Q: The target is the Bacillaceae RNA-binding protein EJF36_00640: MSYEKVSQASKIIIGTKQTVKALKHGEVAEVLVAKDANQSLTVKVVSVAKEQNIPVTIVDSMKKLGKVSGIEVGAATVAILR

The starting antibody Fv, with heavy (HC) and light (LC) chains each numbered sequentially, is: VH: QVQLQESGPGLVAPSQSLSITCTVSGFSLSKLAVNWVRQPPGKGLEWLGMIIRNDGTYYNSALKSRLSISKDNSKSQVFLKMNSLHTDDTARYYCARAGNGGFAYWGQGTTLTVSS VL: DIVLTQSPASLSASVGETVTITCRASGNINDFLAWYQQKQGKSPQLLVYSASSLADGVPSRFSGSGSGTQYSLKINSLQPEDFGSYYCQHYYDGSYTFGGGTKLEIK

Predicted complex (target, then binder):
Amino acid sequence: MSYEKVSQASKIIIGTKQTVKALKHGEVAEVLVAKDANQSLTVKVVSVAKEQNIPVTIVDSMKKLGKVSGIEVGAATVAILR
Amino acid sequence: QVQLQESGPGLVAPSQSLSITCTVSGFSLSKLAVNWVRQPPGKGLEWLGMIIRNDGTYYNSALKSRLSISKDNSKSQVFLKMNSLHTDDTARYYCARAGNGGFAYWGQGTTLTVSS
Amino acid sequence: DIVLTQSPASLSASVGETVTITCRASGNINDFLAWYQQKQGKSPQLLVYSASSLADGVPSRFSGSGSGTQYSLKINSLQPEDFGSYYCQHYYDGSYTFGGGTKLEIK
């Protein structure tokens, strides 16, 4: 139910750069990454999340991830905040 | 049907603040993000920022220090505020919503003139 | 921030011709690119999303292509109603930017 977690989350961050920043500030509970995103886009956020022992969930579609975030454009990375 | 409509002051003096309202219908601000875009006369489109369903805000980095986006879900209204206006801020201001992977829904825009 | 460079800035063409407008991104945007048409005095209208997907109601003479950092909008068999301005936009990763625009004049 990975997409549902995003749609039900009270606070989210959209985007790889903003997620990396939030990770470094200790604000992130979970990171979701779309597997159809180019790995060059997402490798940094996965690395930083692993360094911080934050769960990384892989989902299958950027389009679906953007949709459940309410932006209706694709998203490579979404963070659920603490 | 999805509709967005902007309303604003029309004319504002330099150094003052802008406040523009986007009133939406046909969708819920508790579920979907709204974007702000402006267009100076004779020039191109400039994305200003967005507010997402949980009040998260994202801004054009060049304008971030002067922008504030907020909303009232119960009134179906999104607010754009911009401080320290310059004559270069003269533009048509639009609110827009994405659909199917691009900004599919636009308001008609409201013109702001910044002049003495 | 990723910058979009759109070319040409202006273009004149005759009805029935085929034109191509290009959009170059300063970094890989992974097909998170849209194209818009704007007629004078009107709001922009979405033509293409996800680099190559045609928006509902857009004539098939419009097509988008490209990947990575280089994208194109092609208009086959220009019609009088196609004159106006065209913009590309990326919506990669929570930051959005428009290209500088291309003004298409029909002769």
């Amino acid at each position: 139910m990975s997409y549902e977690k995003v749609s039900q989350a009270s606070k989210i961050i959209i985007g790889t750069k903003q997620t990396v920043k939030a990770l470094k500030h200790g604000e992130v509970a979970e990171v979701l990454v779309a597997k159809d995103a180019n790995q060059s886009l997402t490798v940094k956020v996965v690395s930083v999340a692993k360094e911080q022992n934050i769960p990384v969930t892989i989902v299958d579609s950027m389009k679906k991830l953007g949709k459940v975030s309410g932006i209706e454009v694709g998203a490579a990375t979404v963070a659920i905040l603490r | 049907q999805v509709q967005l409509q902007e309303s604003g002051p029309g004319l504002v003096a330099p150094s003052q603040s802008l406040s523009i309202t986007c009133t939406v219908s046909g969708f819920s601000l508790s579920k979907l993000a709204v974007n702000w875009v402006r267009q100076p006369p004779g020039k191109g489109l400039e994305w200003l920022g967005m507010i997402i369903r949980n009040d998260g805000t994202y801004y054009n980095s060049a304008l971030k220090s002067r922008l504030s986006i907020s909303k009232d879900n119960s009134k179906s209204q999104v607010f754009l505020k911009m401080n320290s206006l310059h004559t270069d801020d003269t533009a048509r201001y639009y609110c827009a919503r994405a659909g199917n992977g691009g900004f599919a829904y636009w308001g008609q825009g409201t013109t702001l003139t910044v002049s003495s | 921030d990723i910058v979009l460079t759109q070319s040409p800035a202006s273009l004149s063409a005759s009805v029935g011709e085929t034109v191509t407008i290009t959009c170059r991104a300063s970094g890989n945007i992974n097909d998170f690119l849209a194209w818009y048409q704007q007629k004078q005095g009107k709001s922009p209208q979405l033509l293409v999303y996800s680099a190559s997907s045609l928006a509902d109601g857009v004539p098939s003479r419009f097509s988008g292509s490209g990947s990575g950092t280089q994208y194109s909008l092609k208009i086959n068999s220009l019609q009088p109603e196609d004159f106006g301005s065209y913009y590309c936009q990326h919506y990669y990763d929570g930051s959005y930017t428009f290209g500088g625009g291309t003004k298409l004049e029909i002769k």

A: Every structure and binding change here is predicted by computation, not measured.

Q: The first design changes HC L to R at position 32 and A to Y at position 33. L32 touches target G70 and E72, while A33 meets target I71 and hydrogen-bonds to G70, backbone to backbone. Is binding lost?

A: Yes, predicted binding declines sharply, and no reliable pose emerges. The larger side chains may crowd this target loop, but their effects can't be separated.

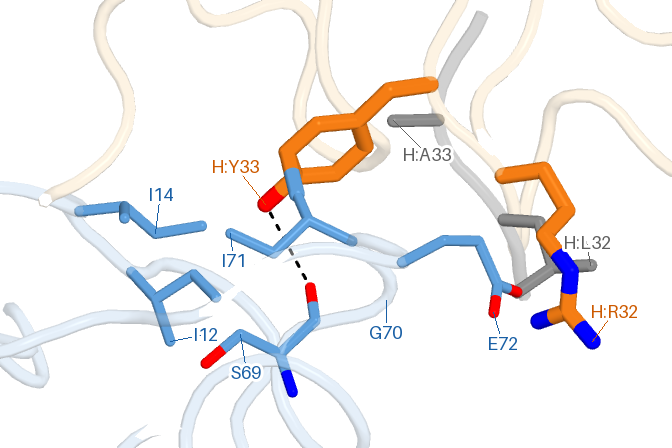
HC L to R at position 32 and A to Y at position 33 near target G70, I71 and E72, with old side chains gray, new ones orange and target residues blue. Dashes in these pictures mark polar contacts in a single prediction; only those that persist from model to model count as bonds in the text.

Q: LC F32 rests against target M62 and G74. Would you keep or drop F to Y at position 32?

A: Drop it; predicted binding suffers badly, and the pose is uncertain. The added hydroxyl may find neither room nor a partner there.

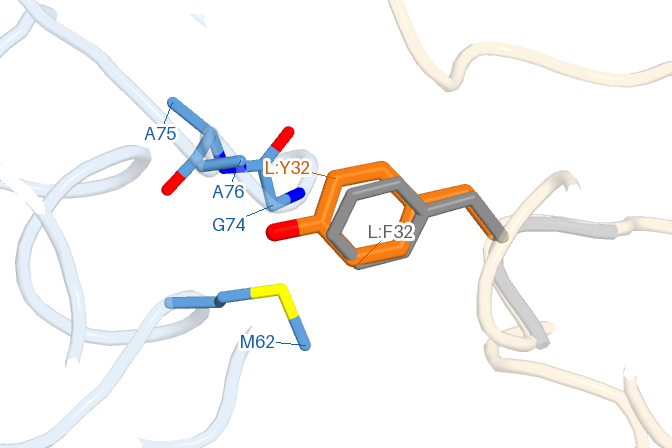
LC F to Y at position 32, overlaid on the parent pose near target M62 and G74.

Q: HC R53 hydrogen-bonds to the backbone of target V6, V68 and S69, and HC L32 touches target G70 and E72. Weaker or stronger with R to Y at position 53 and L to I at position 32?

A: Much weaker in the model, with no dependable pose. Tyrosine probably can't replace arginine's spread of hydrogen-bond donors, though the isoleucine could also contribute.

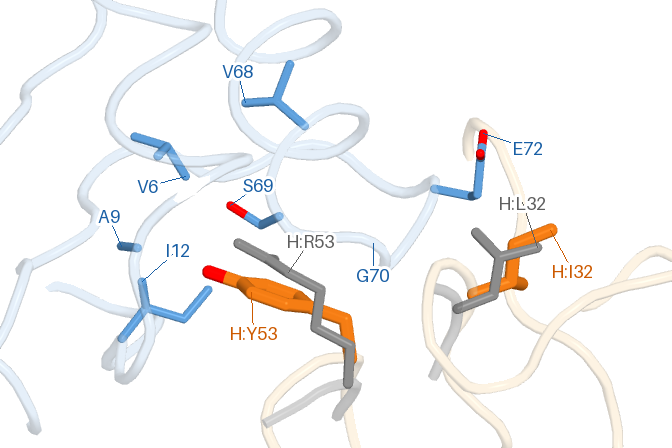
HC R to Y at position 53 and L to I at position 32, overlaid on the parent pose near target V6, V68, S69 and G70.

Q: HC M50 lies against target I71. If the parent sequence acquires M to F at position 50, which way does binding move?

A: Probably nowhere; the prediction stays flat. The ring only grazes target I71, so its bulk seems to add nothing. M50 stays.

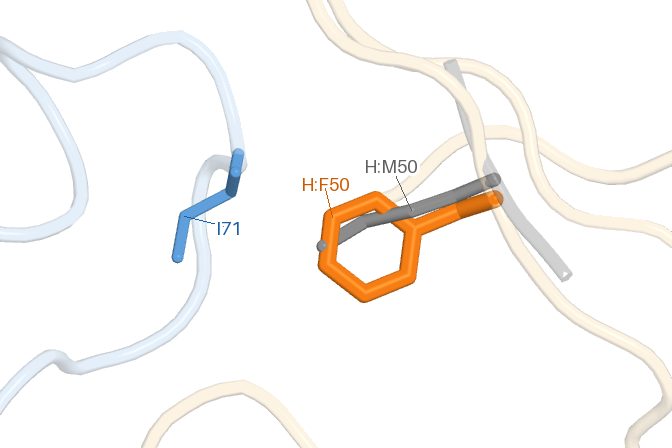
HC M to F at position 50, beside target I71.

Q: HC A98 touches target E72. LC D93 contacts target G15 and hydrogen-bonds to T16, including its backbone. Is binding lost with HC A to R at position 98 and LC D to L at position 93?

A: Yes, predicted binding falls steeply, and the antibody can't be placed with confidence. Leucine's side chain cannot hydrogen-bond, and arginine may be too large despite the nearby glutamate. Either could be responsible.

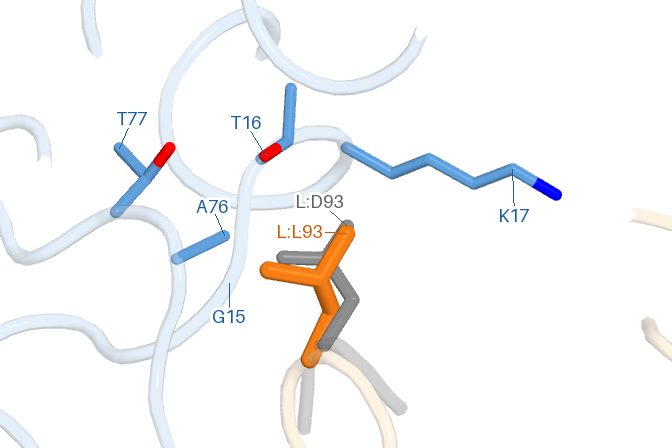
LC D to L at position 93, overlaid on the parent pose near target G15 and T16.

Q: HC A33 sits against target G70 and I71. Keep or drop A to V at position 33 on its own?

A: Drop it; modelled binding suffers greatly, with no trustworthy pose. Even valine may be too bulky where the backbones approach so closely.

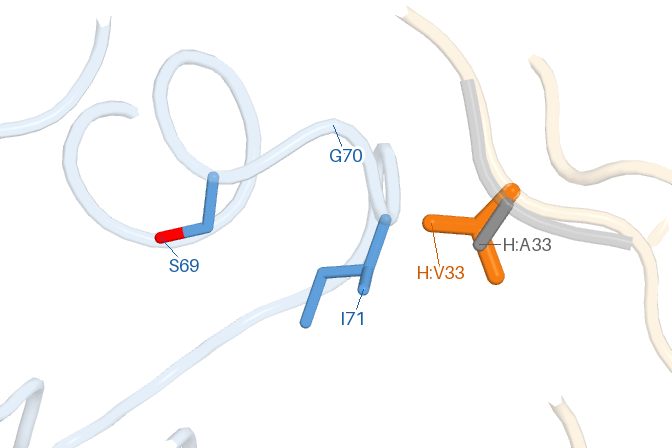
HC A to V at position 33, near target G70 and I71.

Q: LC G94 just brushes target I14. Weaker or stronger with G to A at position 94?

A: Neither, by prediction. Alanine reaches target I14 and LC N30 meets target M62, while HC R53 loses its packing against target S69. These small shifts may cancel, and G94 stays.

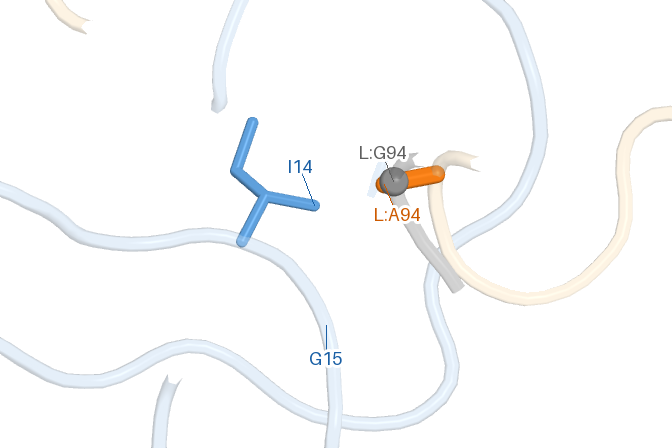
LC G to A at position 94, beside target I14 and G15.

Q: HC R53 bonds to the target backbone, and HC N54 touches target K11. With R to L at position 53 and N to F at position 54, where would binding move?

A: Far downward, the model suggests, with no convincing pose. Losing arginine's hydrogen bonds is a plausible cause, but so is putting a bulky ring beside target K11.

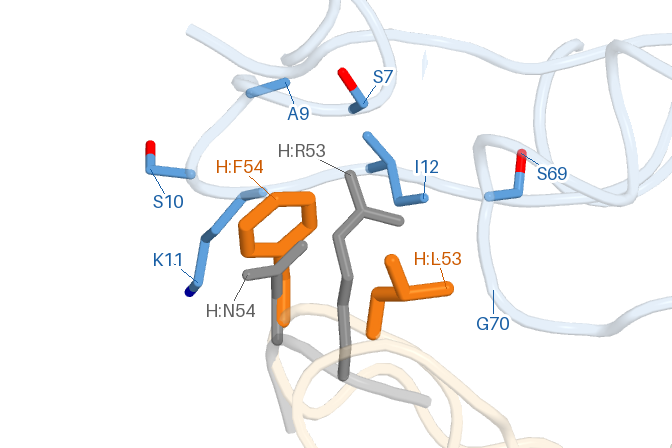
HC R to L at position 53 and N to F at position 54, overlaid on the parent pose near target K11, I12 and S69.

Q: HC Y58 lies against target I14 and Q18 and hydrogen-bonds to the I14 backbone. Is binding lost with Y to W at position 58?

A: Yes, predicted binding declines heavily, and the pose is unreliable. Tryptophan is larger and lacks the hydroxyl, so it probably can't reproduce tyrosine's fit.

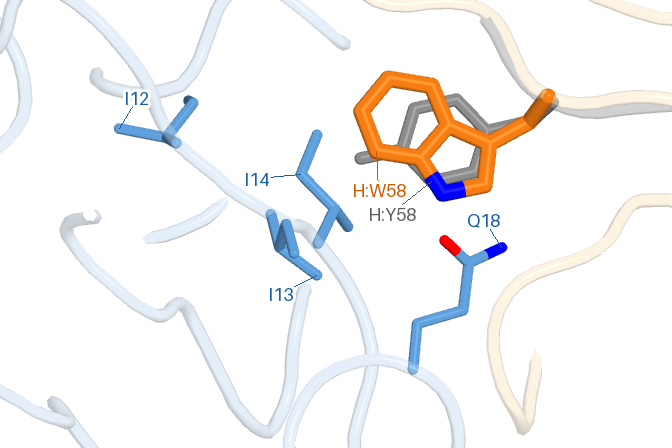
HC Y to W at position 58, overlaid on the parent pose near target I14 and Q18.

Q: HC G101 makes a backbone-to-backbone hydrogen bond with target E72. Would you keep or drop G to D at position 101?

A: Keep it; predicted binding improves. Aspartate preserves that bond, forms a salt bridge with target K63 and hydrogen-bonds to the target G74 backbone. These added polar contacts likely explain the gain, and D101 joins the parent sequence.

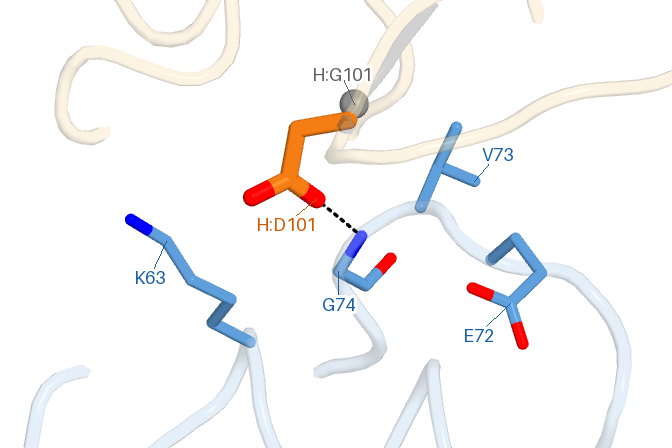
HC G to D at position 101, near target K63, E72 and G74.

Q: LC Y91 leans on target V73. Weaker or stronger with Y to D at position 91?

A: Far weaker, as computed, with no secure pose. A short, charged side chain is probably a poor cover for the hydrophobic valine.

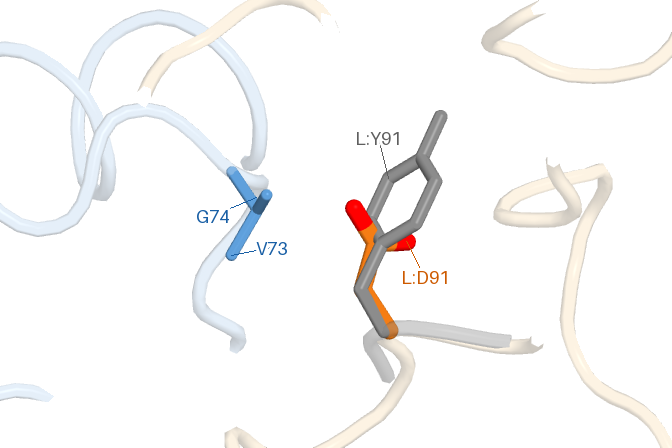
LC Y to D at position 91, overlaid on the parent pose near target V73 and G74.

Q: LC D93 now touches target G15 and A76 and still hydrogen-bonds to T16. If the parent sequence acquires D to V at position 93, which way does binding go?

A: Steeply downward, most likely, and the model finds no reliable pose. Like leucine earlier, valine has no side-chain oxygen to accept hydrogen bonds, which the helix beginning at target T16 seems to want.

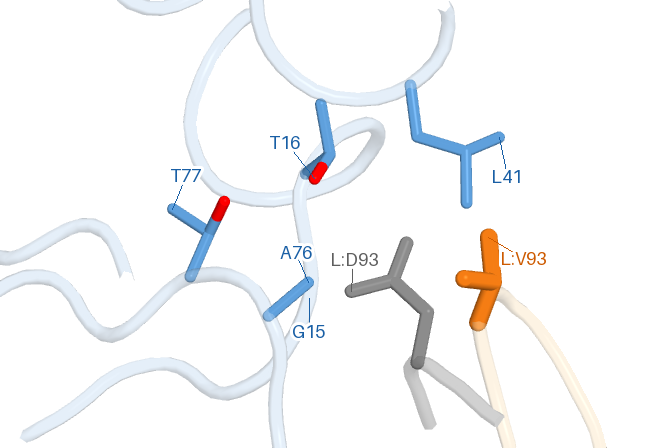
LC D to V at position 93, overlaid on the parent pose near target G15, T16 and A76.

Q: Back to HC Y58, which contacts target I14 and Q18. Is binding lost with Y to S at position 58?

A: Yes, predicted binding drops a long way. Serine hydrogen-bonds to target Q18 but gives up the ring's packing and the bond to the I14 backbone. HC I52 and N54 gain contacts with target I12 and S10, while HC R53 loses target S69. Together with the tryptophan result, this suggests the site needs both tyrosine's ring and its hydroxyl.

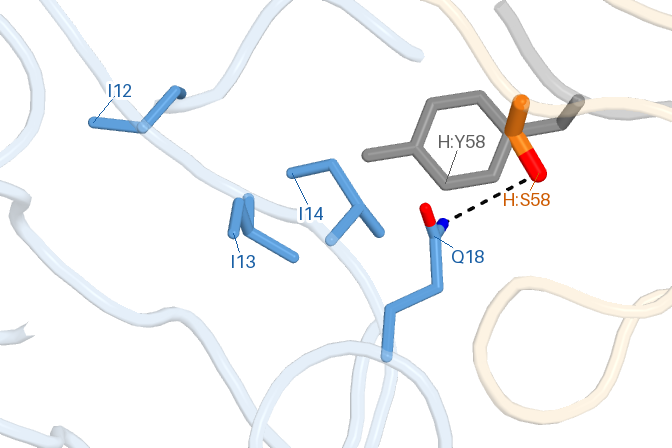
HC Y to S at position 58, near target I14 and Q18.

Q: HC N54 touches target K11 and now hydrogen-bonds to the target I12 backbone. Keep or drop N to D at position 54?

A: Keep it; modelled binding improves, so D54 carries forward. Both contacts persist, and HC I52 gains target I12 while HC R53 loses target S69. A negative charge near the lysine may help, although no salt bridge appears.

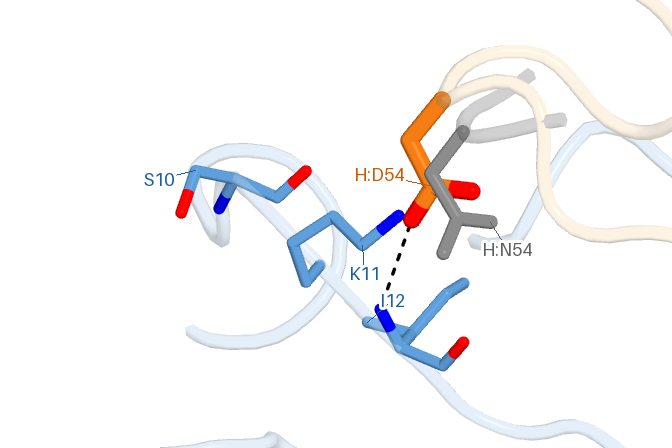
HC N to D at position 54, beside target K11 and I12.

Q: LC Y92 contacts target L41 and M62 and hydrogen-bonds to the N38 backbone, while LC G94 hardly reaches target I14. Weaker or stronger with Y to M at position 92 and G to M at position 94?

A: Stronger, by prediction, and both enter the parent sequence. M92 retains only target L41, but M94 spreads across target I14, Q18 and I71. HC I52 gains target I14, and LC D93 loses a bond to target T16. Filling hydrophobic space beyond alanine's reach could explain the gain, but neither methionine appears alone, so the credit can't be assigned.

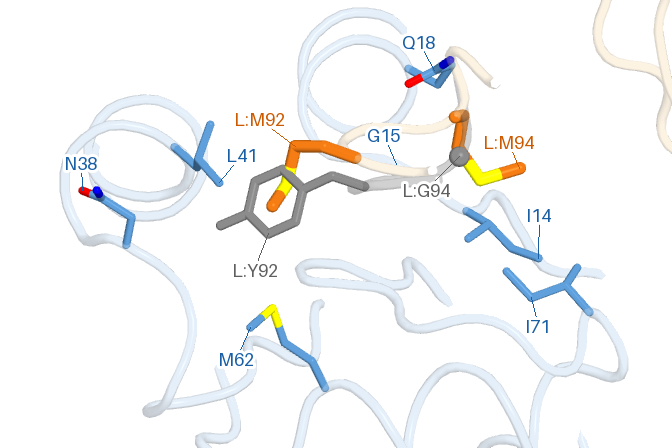
LC Y to M at position 92 and G to M at position 94, near target I14, Q18, L41 and I71.

Q: HC A33 still bonds to target G70 and touches I71. With A to M at position 33, where would binding move?

A: Far downward, according to the model. Methionine makes the same contacts, so they don't explain the loss. Every larger residue tried here fares badly, which hints at limited space.

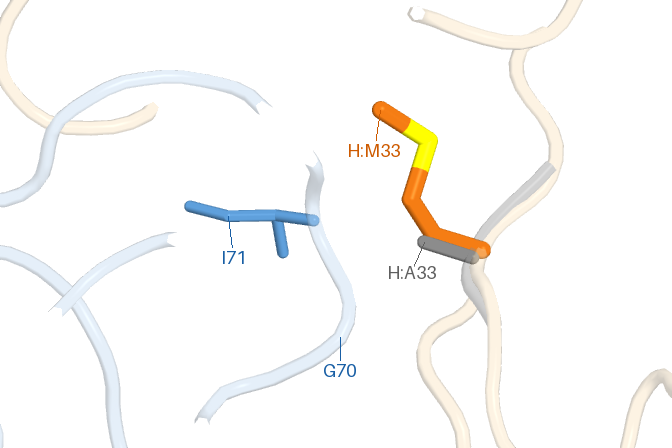
HC A to M at position 33, beside target G70 and I71.

Q: HC D54 touches target K11 and bonds to the target I12 backbone. Is binding lost with D to H at position 54?

A: Yes, predicted binding declines sharply. Histidine still touches target K11 but trades the I12 bond for bonds to the A9 and S10 backbone. Losing the I12 bond and the negative charge probably outweighs those additions.

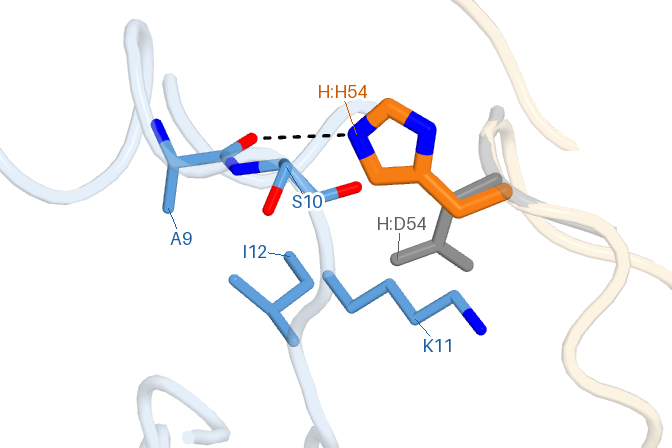
HC D to H at position 54, near target A9, S10, K11 and I12.

Q: LC Y96 rests on target V73. Would you keep or drop Y to F at position 96?

A: Keep it; predicted binding improves, and F96 is adopted. The ring stays on target V73, while HC R53 regains target S69 and LC D93 recovers its bond to target T16. Removing a hydroxyl from hydrophobic surroundings may let the interface settle.

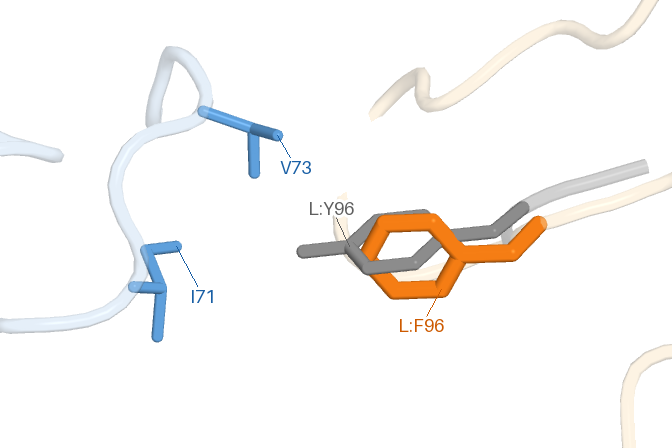
LC Y to F at position 96, near target I71 and V73.

Q: Which design is best overall?

A: The one with HC D54 and D101 and LC M92, M94 and F96. It has a confident pose and far better predicted binding than the start: VH: QVQLQESGPGLVAPSQSLSITCTVSGFSLSKLAVNWVRQPPGKGLEWLGMIIRDDGTYYNSALKSRLSISKDNSKSQVFLKMNSLHTDDTARYYCARAGNDGFAYWGQGTTLTVSS VL: DIVLTQSPASLSASVGETVTITCRASGNINDFLAWYQQKQGKSPQLLVYSASSLADGVPSRFSGSGSGTQYSLKINSLQPEDFGSYYCQHYMDMSFTFGGGTKLEIK

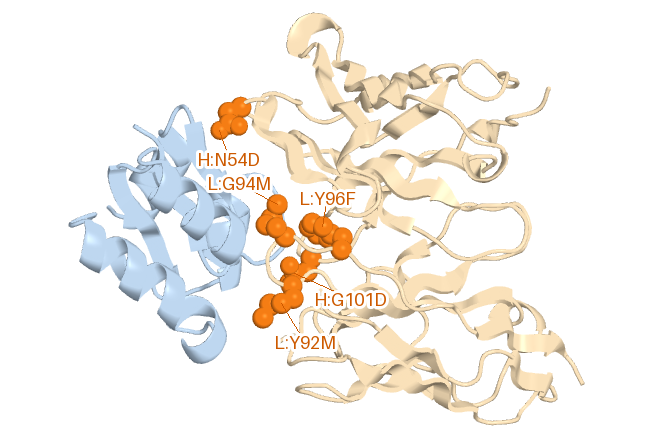
The final complex, with the target pale blue, the binder pale orange and side chains that differ from the start as orange spheres.

Q: What does this target want from a binder?

A: The predictions favor a close fit along target G70 to G74. HC A33 and D101 hydrogen-bond to that backbone, while LC F32, Y91 and F96 supply aromatic packing. D101's salt bridge to target K63 is absent from the final model, so its backbone bonds look more dependable.

Around target K11 to Q18, they favor aspartate at HC 54 and LC 93 and tyrosine at HC 58, all bonded to the target backbone. The LC methionines at 92 and 94 are favored as a pair, finally touching target L41 and I14. HC R53 also looks worth keeping for its backbone bonds, though it is never changed alone.

The predictions argue against enlarging HC A33, replacing HC Y58, putting rings at HC 54, making LC 93 hydrophobic, placing an acid at LC 91, or having a hydroxyl on the rings at LC 32 and 96.